The binder studied here covers a largely helical surface of a bacterial STAS domain-containing protein. Aromatic and aliphatic side chains form the middle of this surface, and polar and acidic residues line its edges. The binder is an antibody Fv, with its heavy and light chains each numbered sequentially from the first residue.

Target sequence: MGYPYVLRAGGPLQVSTVHPAQRVIRAPAVLGLPTREEFRHAANELMDEMAEGNGQLVVDLSETREVDSSGLNVLVMIHRHASDRRQAVVLRGVGPQLEYLLVLTKLDDLFAFEPGVPTPPRG

Starting binder: VH: EVQLVESGGGLVQPGGSLRLSCAASEFMTDNDQFSWVRQAPGKGLEWVSVILRKGRTYYADSVKGRFTISRDNSKNTLYLQMNSLRAEDTGVYYCARHDKGALDYWGQGTLVTVSS VL: DIQMTQSPSSLSASVGDRVTITCQASQDISTFLNWYQQKPGKAPKLLIFDATSLQTGVPSRFSASGSGTDFTFTISSLQPEDIATYYCHQYRTYRTTFGQGTRLEIK

Backbone model:
Amino acid sequence: MGYPYVLRAGGPLQVSTVHPAQRVIRAPAVLGLPTREEFRHAANELMDEMAEGNGQLVVDLSETREVDSSGLNVLVMIHRHASDRRQAVVLRGVGPQLEYLLVLTKLDDLFAFEPGVPTPPRG
Amino acid sequence: EVQLVESGGGLVQPGGSLRLSCAASEFMTDNDQFSWVRQAPGKGLEWVSVILRKGRTYYADSVKGRFTISRDNSKNTLYLQMNSLRAEDTGVYYCARHDKGALDYWGQGTLVTVSS
Amino acid sequence: DIQMTQSPSSLSASVGDRVTITCQASQDISTFLNWYQQKPGKAPKLLIFDATSLQTGVPSRFSASGSGTDFTFTISSLQPEDIATYYCHQYRTYRTTFGQGTRLEIK
């Protein structure tokens, strides 16, 4: 997508902005030892699809009920991979138990946060 | 080395109130995290409340609605306001600092006795 | 709430003995577990954090292992100064809980 054209005063406003690259990955219900390798690899692949120096990975935790120490480590690894590529990681839909652990362990500063989005009806 | 000193314990009747203080030897910032942990005479340790970064607080079910944890960083002091006290609240109250999930520094405790 | 059950509730051992204390969680707590020592009349002291990591300044005769629901704390060669009550502590949930304690005495 090229730059939107700019008109002088009185013309149409910029109709669209440059959309930063975004990929969304849904975390499993239990993020831990049995699921961590598959999840990490999938997250890394999505980050590798975006250009370095731009883009964000949204990790959707809205359906995640449990995160163990291995799962916390995976989130740190994802952050490190994104940081190496100068990309951002956004945690979506963090529940109270995970929020407690992230804040307690001071890992919350590694991420941006956004509220959960209602899941569309299954089609 | 962090030193923590609790005060404000004493004898109080059921239904009464007390405010415990915990003075820290080092500057307290919004990044510091603390718990109150109590111990009934001859019994084990029971977590009471925690104050985390960003103003997050959590309470044990047995004290929720009656106790309030707070801090004043300008005074390097952690507080526990205890209202509607019951006999089962009797014990030594410790403040303790978090290093992640671990409590790495503890005060020596202050005794609270709730008795008619 | 997650219950933490320690075994035994008390024990006596001789100086030099290997002492083992276990802690069982009612639910999987991964490695979100700590061990504390409380000497009579004193505040608790952190010995081990995150199931296996030895706190700075703690003698190497103390060690621990485990993950999930079953955890073990060991003193390899009991010393007279190890008379204390030992507690495990889970922090997987914000309603953190301690075991009931294990009282250790020297014969």

All structures and outcomes described here are computational predictions, and none has been tested in the laboratory.

In the starting complex, both chains meet the helix carrying target Tyr100, Val103 and Leu104. The heavy chain extends to target Lys106, Asp108 and Asp109, and the light chain to target Glu66, Asp68 and Ser69. Each candidate is made from, and compared with, the best design so far, called the parent.

## Candidate 1

Light p.Thr96Tyr has a neutral predicted effect. The threonine only grazes target Tyr100, whereas the tyrosine packs against it and forms a hydrogen bond. Elsewhere, heavy Arg53 gains a hydrogen bond to the target backbone and light Ser30 loses one. The added contact brings no net benefit, and the parent stays.

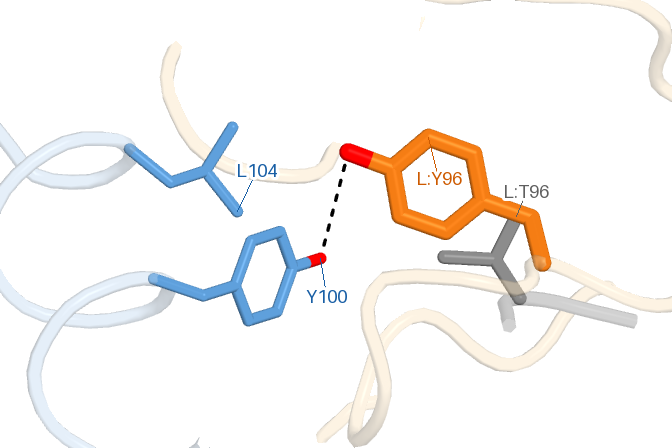
Light p.Thr96Tyr beside target Tyr100 and Leu104, with the old side chain gray, the new one orange and target residues blue. Dashes in these pictures mark polar contacts in a single prediction; the text counts only contacts that most of the models share.

## Candidate 2

Heavy p.Asn31Thr + light p.Ser30His is expected to hurt. Heavy Thr31 lacks the backbone hydrogen bond that the asparagine makes with target Lys106. Light His30 still lies against target Asp68 but gives up the serine's hydrogen bonds to target Ser69. Either loss could be responsible, and neither edit is kept.

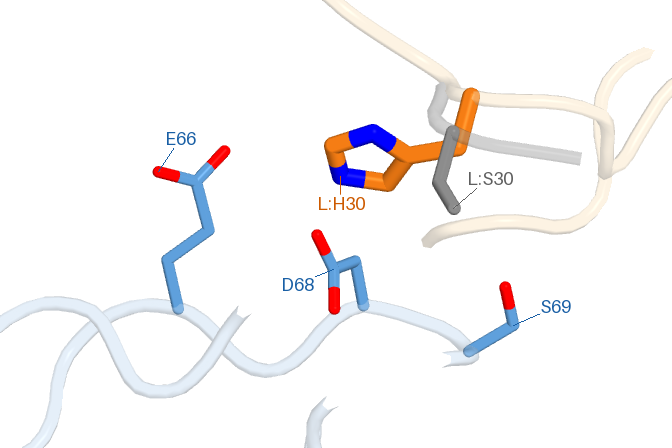
Light p.Ser30His beside target Glu66, Asp68 and Ser69.

## Candidate 3

For heavy p.Tyr58Phe + light p.Tyr91Asp, the predicted effect is strongly negative, and the pair is discarded. No reliable pose emerges, so only the old contacts can be read. Heavy Tyr58 rests on target Tyr100, while light Tyr91 covers target Leu101 and Leu104 and bonds to Tyr100 through the backbone. Phenylalanine preserves a ring, but aspartate would put a charge against the leucines, making it the likelier cause.

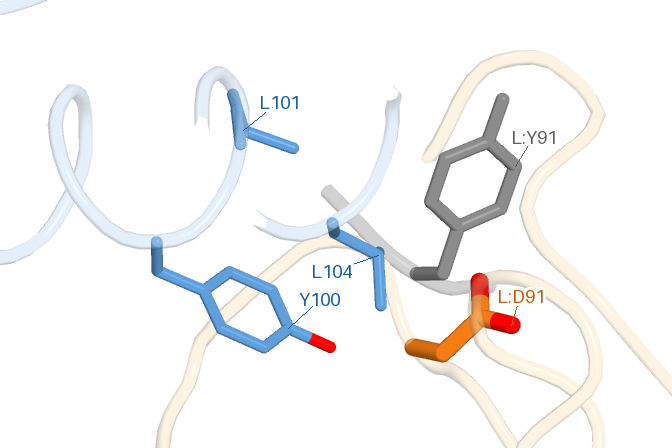
Light p.Tyr91Asp beside target Tyr100, Leu101 and Leu104.

## Candidate 4

Heavy p.Lys100Tyr + light p.Tyr94Phe is expected neither to help nor to hurt. The new heavy-chain tyrosine keeps the contact with target Thr105 and also reaches Lys106. Light Phe94 stays on target Tyr100 and adds packing and a backbone hydrogen bond with Gln97. Hydrogen bonds lost at heavy Asn31 and light Thr31 may offset these gains. The parent is retained.

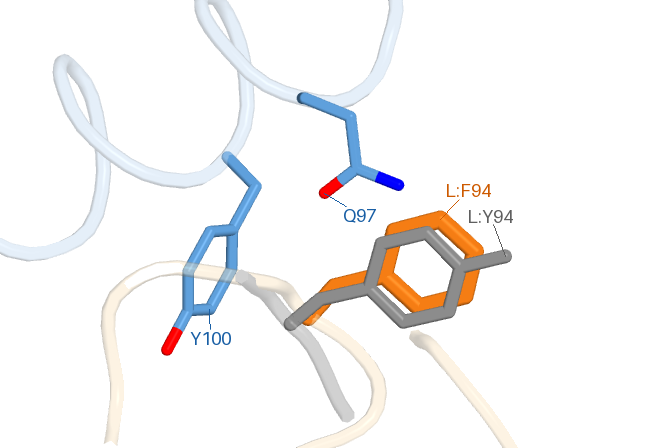
Light p.Tyr94Phe beside target Gln97 and Tyr100.

## Candidate 5

The predicted effect of heavy p.Leu52Glu + light p.Phe32Leu is negative. Heavy Glu52 takes the leucine's place against target Tyr100 and Val103 and also meets Leu104, a nonpolar setting that probably suits a carboxylate poorly. Light Phe32 spans target Asp68, Ser69, Leu72 and Leu101, whereas the smaller leucine scarcely reaches Leu101. Heavy Asn31 and light Ser30 also lose hydrogen bonds. Either edit could do the damage, and both are dropped.

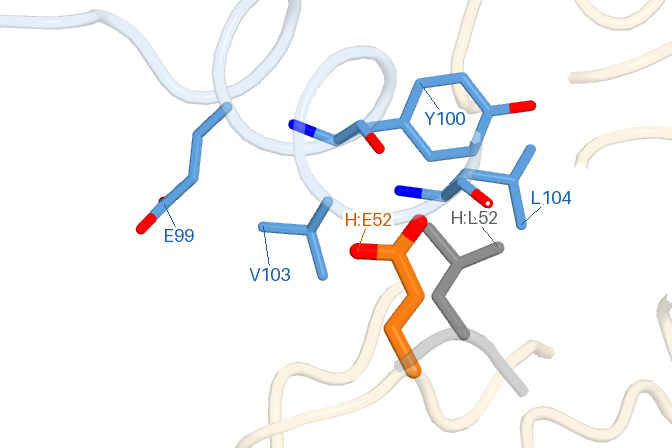
Heavy p.Leu52Glu beside target Glu99, Tyr100, Val103 and Leu104.

## Candidate 6

Light p.Ser30Asp is expected to help, and this candidate becomes the parent. Like the serine, the aspartate hydrogen-bonds to both the side chain and the backbone of target Ser69. A carboxylate may accept those bonds more effectively, although it sits near the like charge of target Asp68. Some contacts also disappear, including that of light Phe32 with target Leu72, so the contacts alone do not explain the gain.

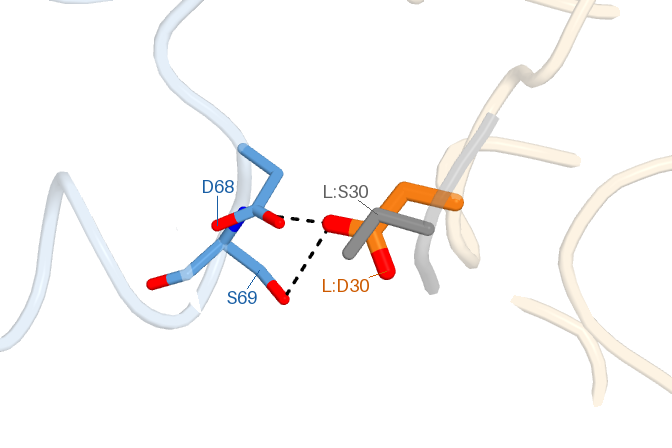
Light p.Ser30Asp beside target Asp68 and Ser69.

## Candidate 7

Heavy p.Tyr58Phe, now on its own, leaves the prediction essentially unchanged and is not adopted. Either ring packs against target Tyr100, so the hydroxyl appears dispensable. Although the parent differs slightly, this points to light p.Tyr91Asp as the main source of harm in candidate 3.

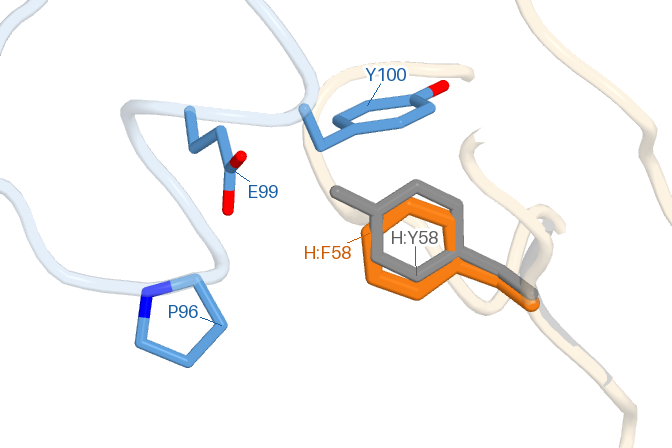
Heavy p.Tyr58Phe beside target Pro96, Glu99 and Tyr100.

## Candidate 8

With heavy p.Arg56Leu + p.His98Asn, the predicted effect is positive, and both edits pass into the new parent. Heavy Leu56 gives up the arginine's salt bridge to target Glu99 but still lies against Glu99 and Val103. Heavy Asn98 largely withdraws from target Leu104, on which the histidine rests. Meanwhile, heavy Gln33 and Leu52 gain packing, and heavy Arg53 bonds to the backbone of target Val103. The benefit may come from neighbours settling, and neither edit can be credited alone.

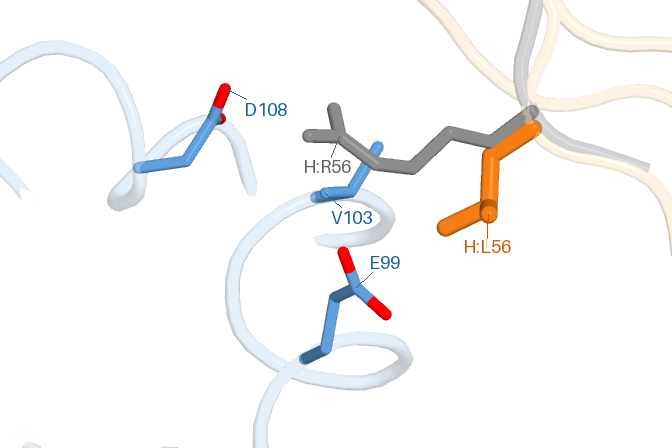
Heavy p.Arg56Leu beside target Glu99, Val103 and Asp108.

## Candidate 9

Heavy p.Gln33Phe + light p.Tyr94Asp is expected to help. Heavy Phe33 trades the glutamine's hydrogen bond to the backbone of target Leu104 for broader packing across Val103, Leu104 and Lys106. Light Asp94 remains against target Tyr100 and replaces the tyrosine's packing on Gln97 with hydrogen bonds. A ring on a nonpolar patch and a carboxylate beside an amide are both plausible gains. The pair is carried forward as the parent.

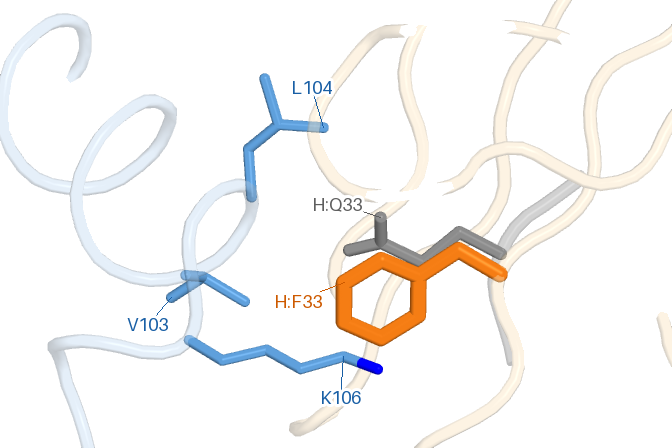
Heavy p.Gln33Phe beside target Val103, Leu104 and Lys106.

## Candidate 10

No appreciable effect is predicted for heavy p.Asn31Asp + p.Phe33Tyr, and the parent stands. Heavy Asp31 preserves the backbone hydrogen bond with target Lys106. Heavy Tyr33 packs as the phenylalanine does and adds a hydrogen bond to the backbone of target Val103. These conservative edits seem to preserve what matters, and the extra bond yields no evident advantage.

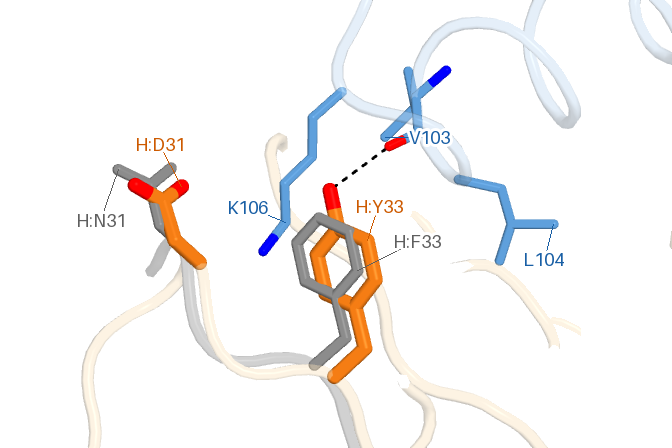
Heavy p.Asn31Asp + p.Phe33Tyr beside target Val103, Leu104 and Lys106.

## Candidate 11

Heavy p.Leu56Arg, a reversion, has a neutral predicted effect. The arginine restores the salt bridge with target Glu99 and keeps the packing on Glu99 and Val103, while heavy Phe33 loses touch with Val103. The salt bridge therefore seems optional, and the leucine alone is not shown to explain candidate 8. Heavy Leu56 remains.

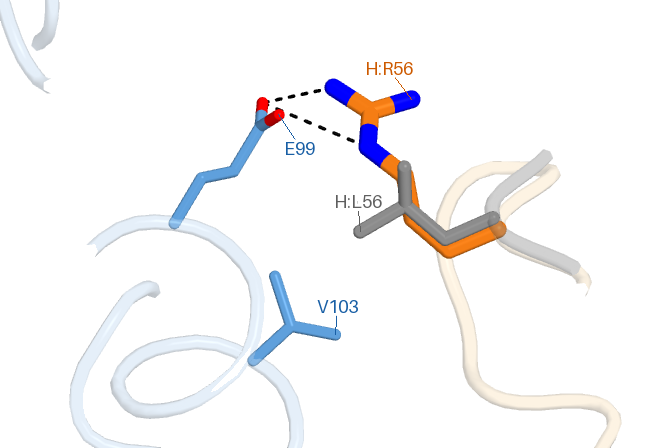
Heavy p.Leu56Arg beside target Glu99 and Val103.

## Candidate 12

Heavy p.Tyr58Ile + light p.Arg92Val is expected to hurt considerably. Heavy Ile58 still meets target Tyr100, though without an aromatic face. Light Arg92, initially salt-bridged to target Glu66, hydrogen-bonds to the Val67 backbone in this parent; valine cannot replace that bond and only brushes target Leu101. The pose shifts, perhaps through loss of the ring, the arginine or both. The candidate is set aside.

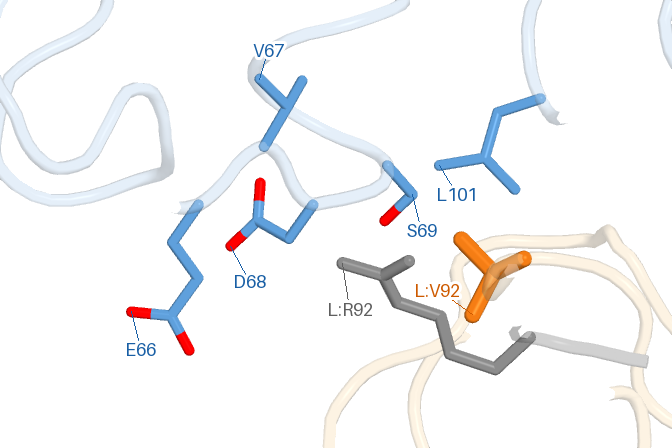
Light p.Arg92Val beside target Glu66, Val67, Asp68, Ser69 and Leu101.

## Candidate 13

Reverting with heavy p.Asn98His makes little difference to the prediction. The histidine regains its packing on target Leu104 and light Tyr91 recovers contact with target Leu101, but heavy Lys54 loses its salt bridge to target Asp109. The parent keeps heavy Asn98. Since each edit of candidate 8 can be undone separately without clear cost, the origin of that gain remains unresolved.

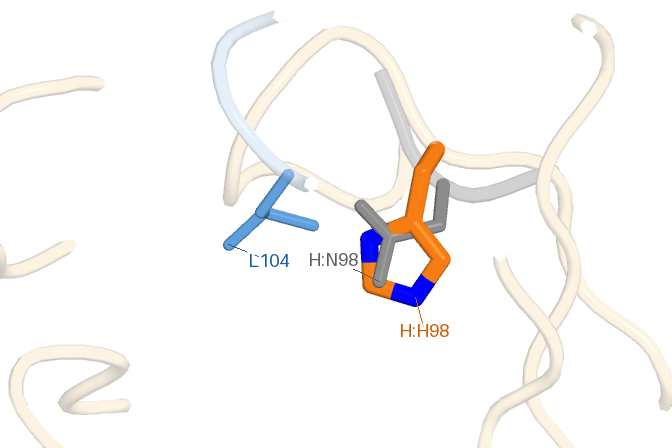
Heavy p.Asn98His beside target Leu104.

## Candidate 14

Light p.Asp94Ser is expected to be neutral and is not taken up. Serine keeps the contact with target Tyr100 but drops the aspartate's hydrogen bonds to Gln97, which thus appear unnecessary. This hints that heavy Phe33 matters more in candidate 9, although that edit is not tested alone.

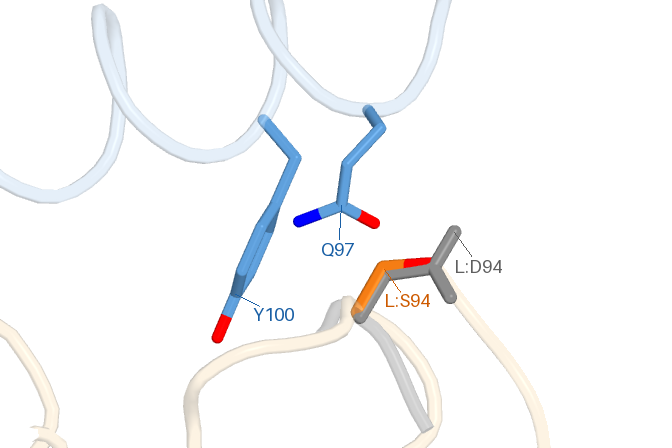
Light p.Asp94Ser beside target Gln97 and Tyr100.

## Candidate 15

Light p.Asp30Ile + p.Arg92Ile has a large negative predicted effect, so the parent is unchanged. Light Ile30 abandons the hydrogen bonds to target Ser69 and lies against the acidic Glu66 and Asp68. Light Ile92 loses the arginine's bond to target Val67, making a backbone hydrogen bond with Gln97 instead. Hydrocarbon side chains probably suit this polar loop badly. As in candidate 12, a large loss accompanies removal of light Arg92, but a second edit again shares the suspicion.

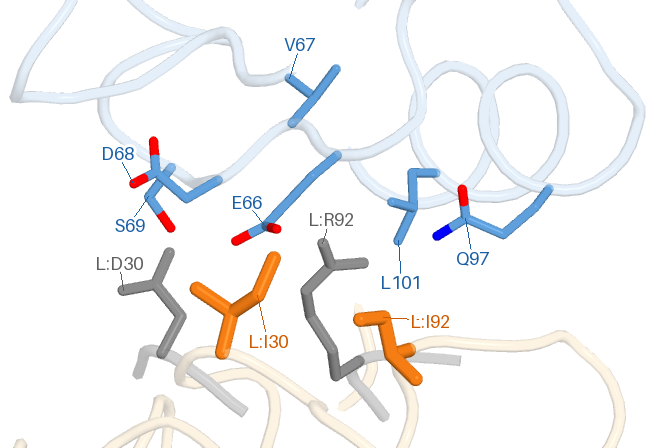
Light p.Asp30Ile + p.Arg92Ile beside target Glu66, Val67, Asp68, Ser69, Gln97 and Leu101.

## Candidate 16

Heavy p.Asn31Thr + p.Lys54Val is expected to hurt severely and is not retained. The complex cannot be placed with confidence, leaving the new contacts unknown. In the parent, heavy Lys54 forms salt bridges with target Asp108 and Asp109, which valine cannot make. Heavy Thr31 may also forfeit the bond to target Lys106, as it does in candidate 2, so the loss cannot be assigned to the lysine alone.

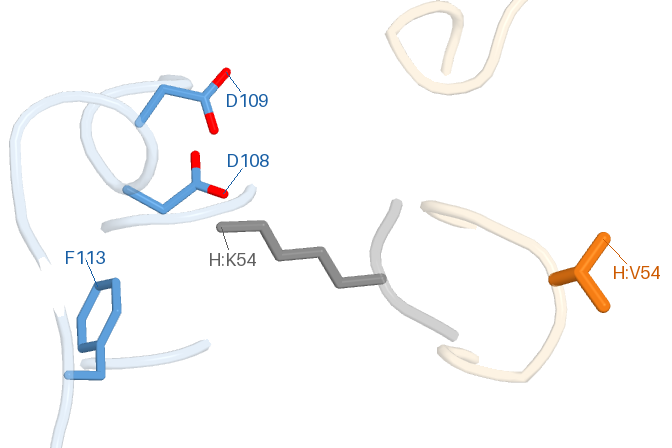
Heavy p.Lys54Val, laid onto the parent's pose, beside target Asp108, Asp109 and Phe113.

## Candidate 17

For light p.Thr96Arg, the predicted effect is negligible, and the threonine stays. Arginine reaches far enough to pack against target Tyr100, which the threonine hardly does. As with tyrosine in candidate 1, more contact from this position does not improve the prediction.

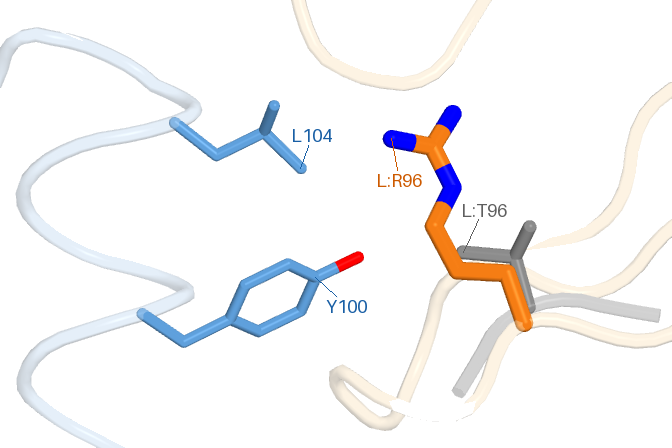
Light p.Thr96Arg beside target Tyr100 and Leu104.

## The resulting design and its target

The best design is candidate 9, which carries heavy p.Gln33Phe + p.Arg56Leu + p.His98Asn and light p.Ser30Asp + p.Tyr94Asp. It is predicted to be far better than the starting binder, and its interface is modelled with confidence.

Final binder: VH: EVQLVESGGGLVQPGGSLRLSCAASEFMTDNDFFSWVRQAPGKGLEWVSVILRKGLTYYADSVKGRFTISRDNSKNTLYLQMNSLRAEDTGVYYCARNDKGALDYWGQGTLVTVSS VL: DIQMTQSPSSLSASVGDRVTITCQASQDIDTFLNWYQQKPGKAPKLLIFDATSLQTGVPSRFSASGSGTDFTFTISSLQPEDIATYYCHQYRTDRTTFGQGTRLEIK

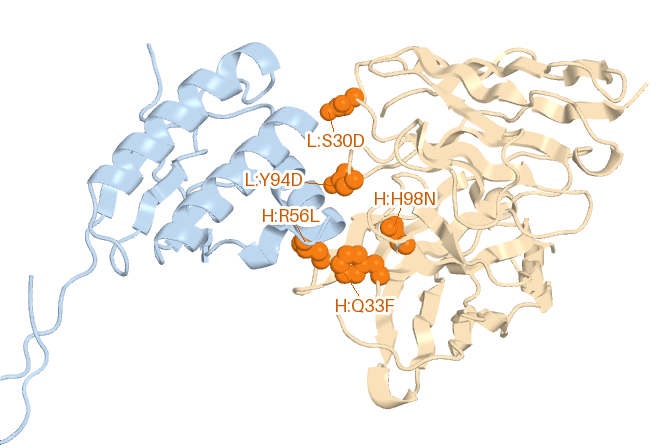
The whole final complex, with the target pale blue, the binder pale orange and side chains that differ from the start as orange spheres.

The predictions favor nonpolar cover over target Tyr100, Val103 and Leu104. This comes from phenylalanine or tyrosine at heavy 33 and 58, leucine at heavy 52 and tyrosine at light 91, with light Phe32 alongside at target Ser69. Candidates that put an acid at heavy 52 or light 91 fare worse, although each carries a second edit.

At the edges, the predictions favor polar partners. Aspartate at light 30, bonding to target Ser69, is the only edit shown to help by itself. Light Arg92 serves the loop around target Val67, heavy Arg53 and Lys54 complement target Asp108 and Asp109, and asparagine or aspartate at heavy 31 keeps the backbone bond with target Lys106. Paired edits advise against branched nonpolar residues at light 30, light 92 and heavy 54, and against histidine at light 30 or threonine at heavy 31.

Heavy 56 and 98 and light 94 and 96 tolerate the alternatives tested singly, and extra contacts there bring no predicted gain. The favored binder keeps its hydrophobic side chains on the central helix and meets the surrounding edges with hydrogen bonds and positive charge.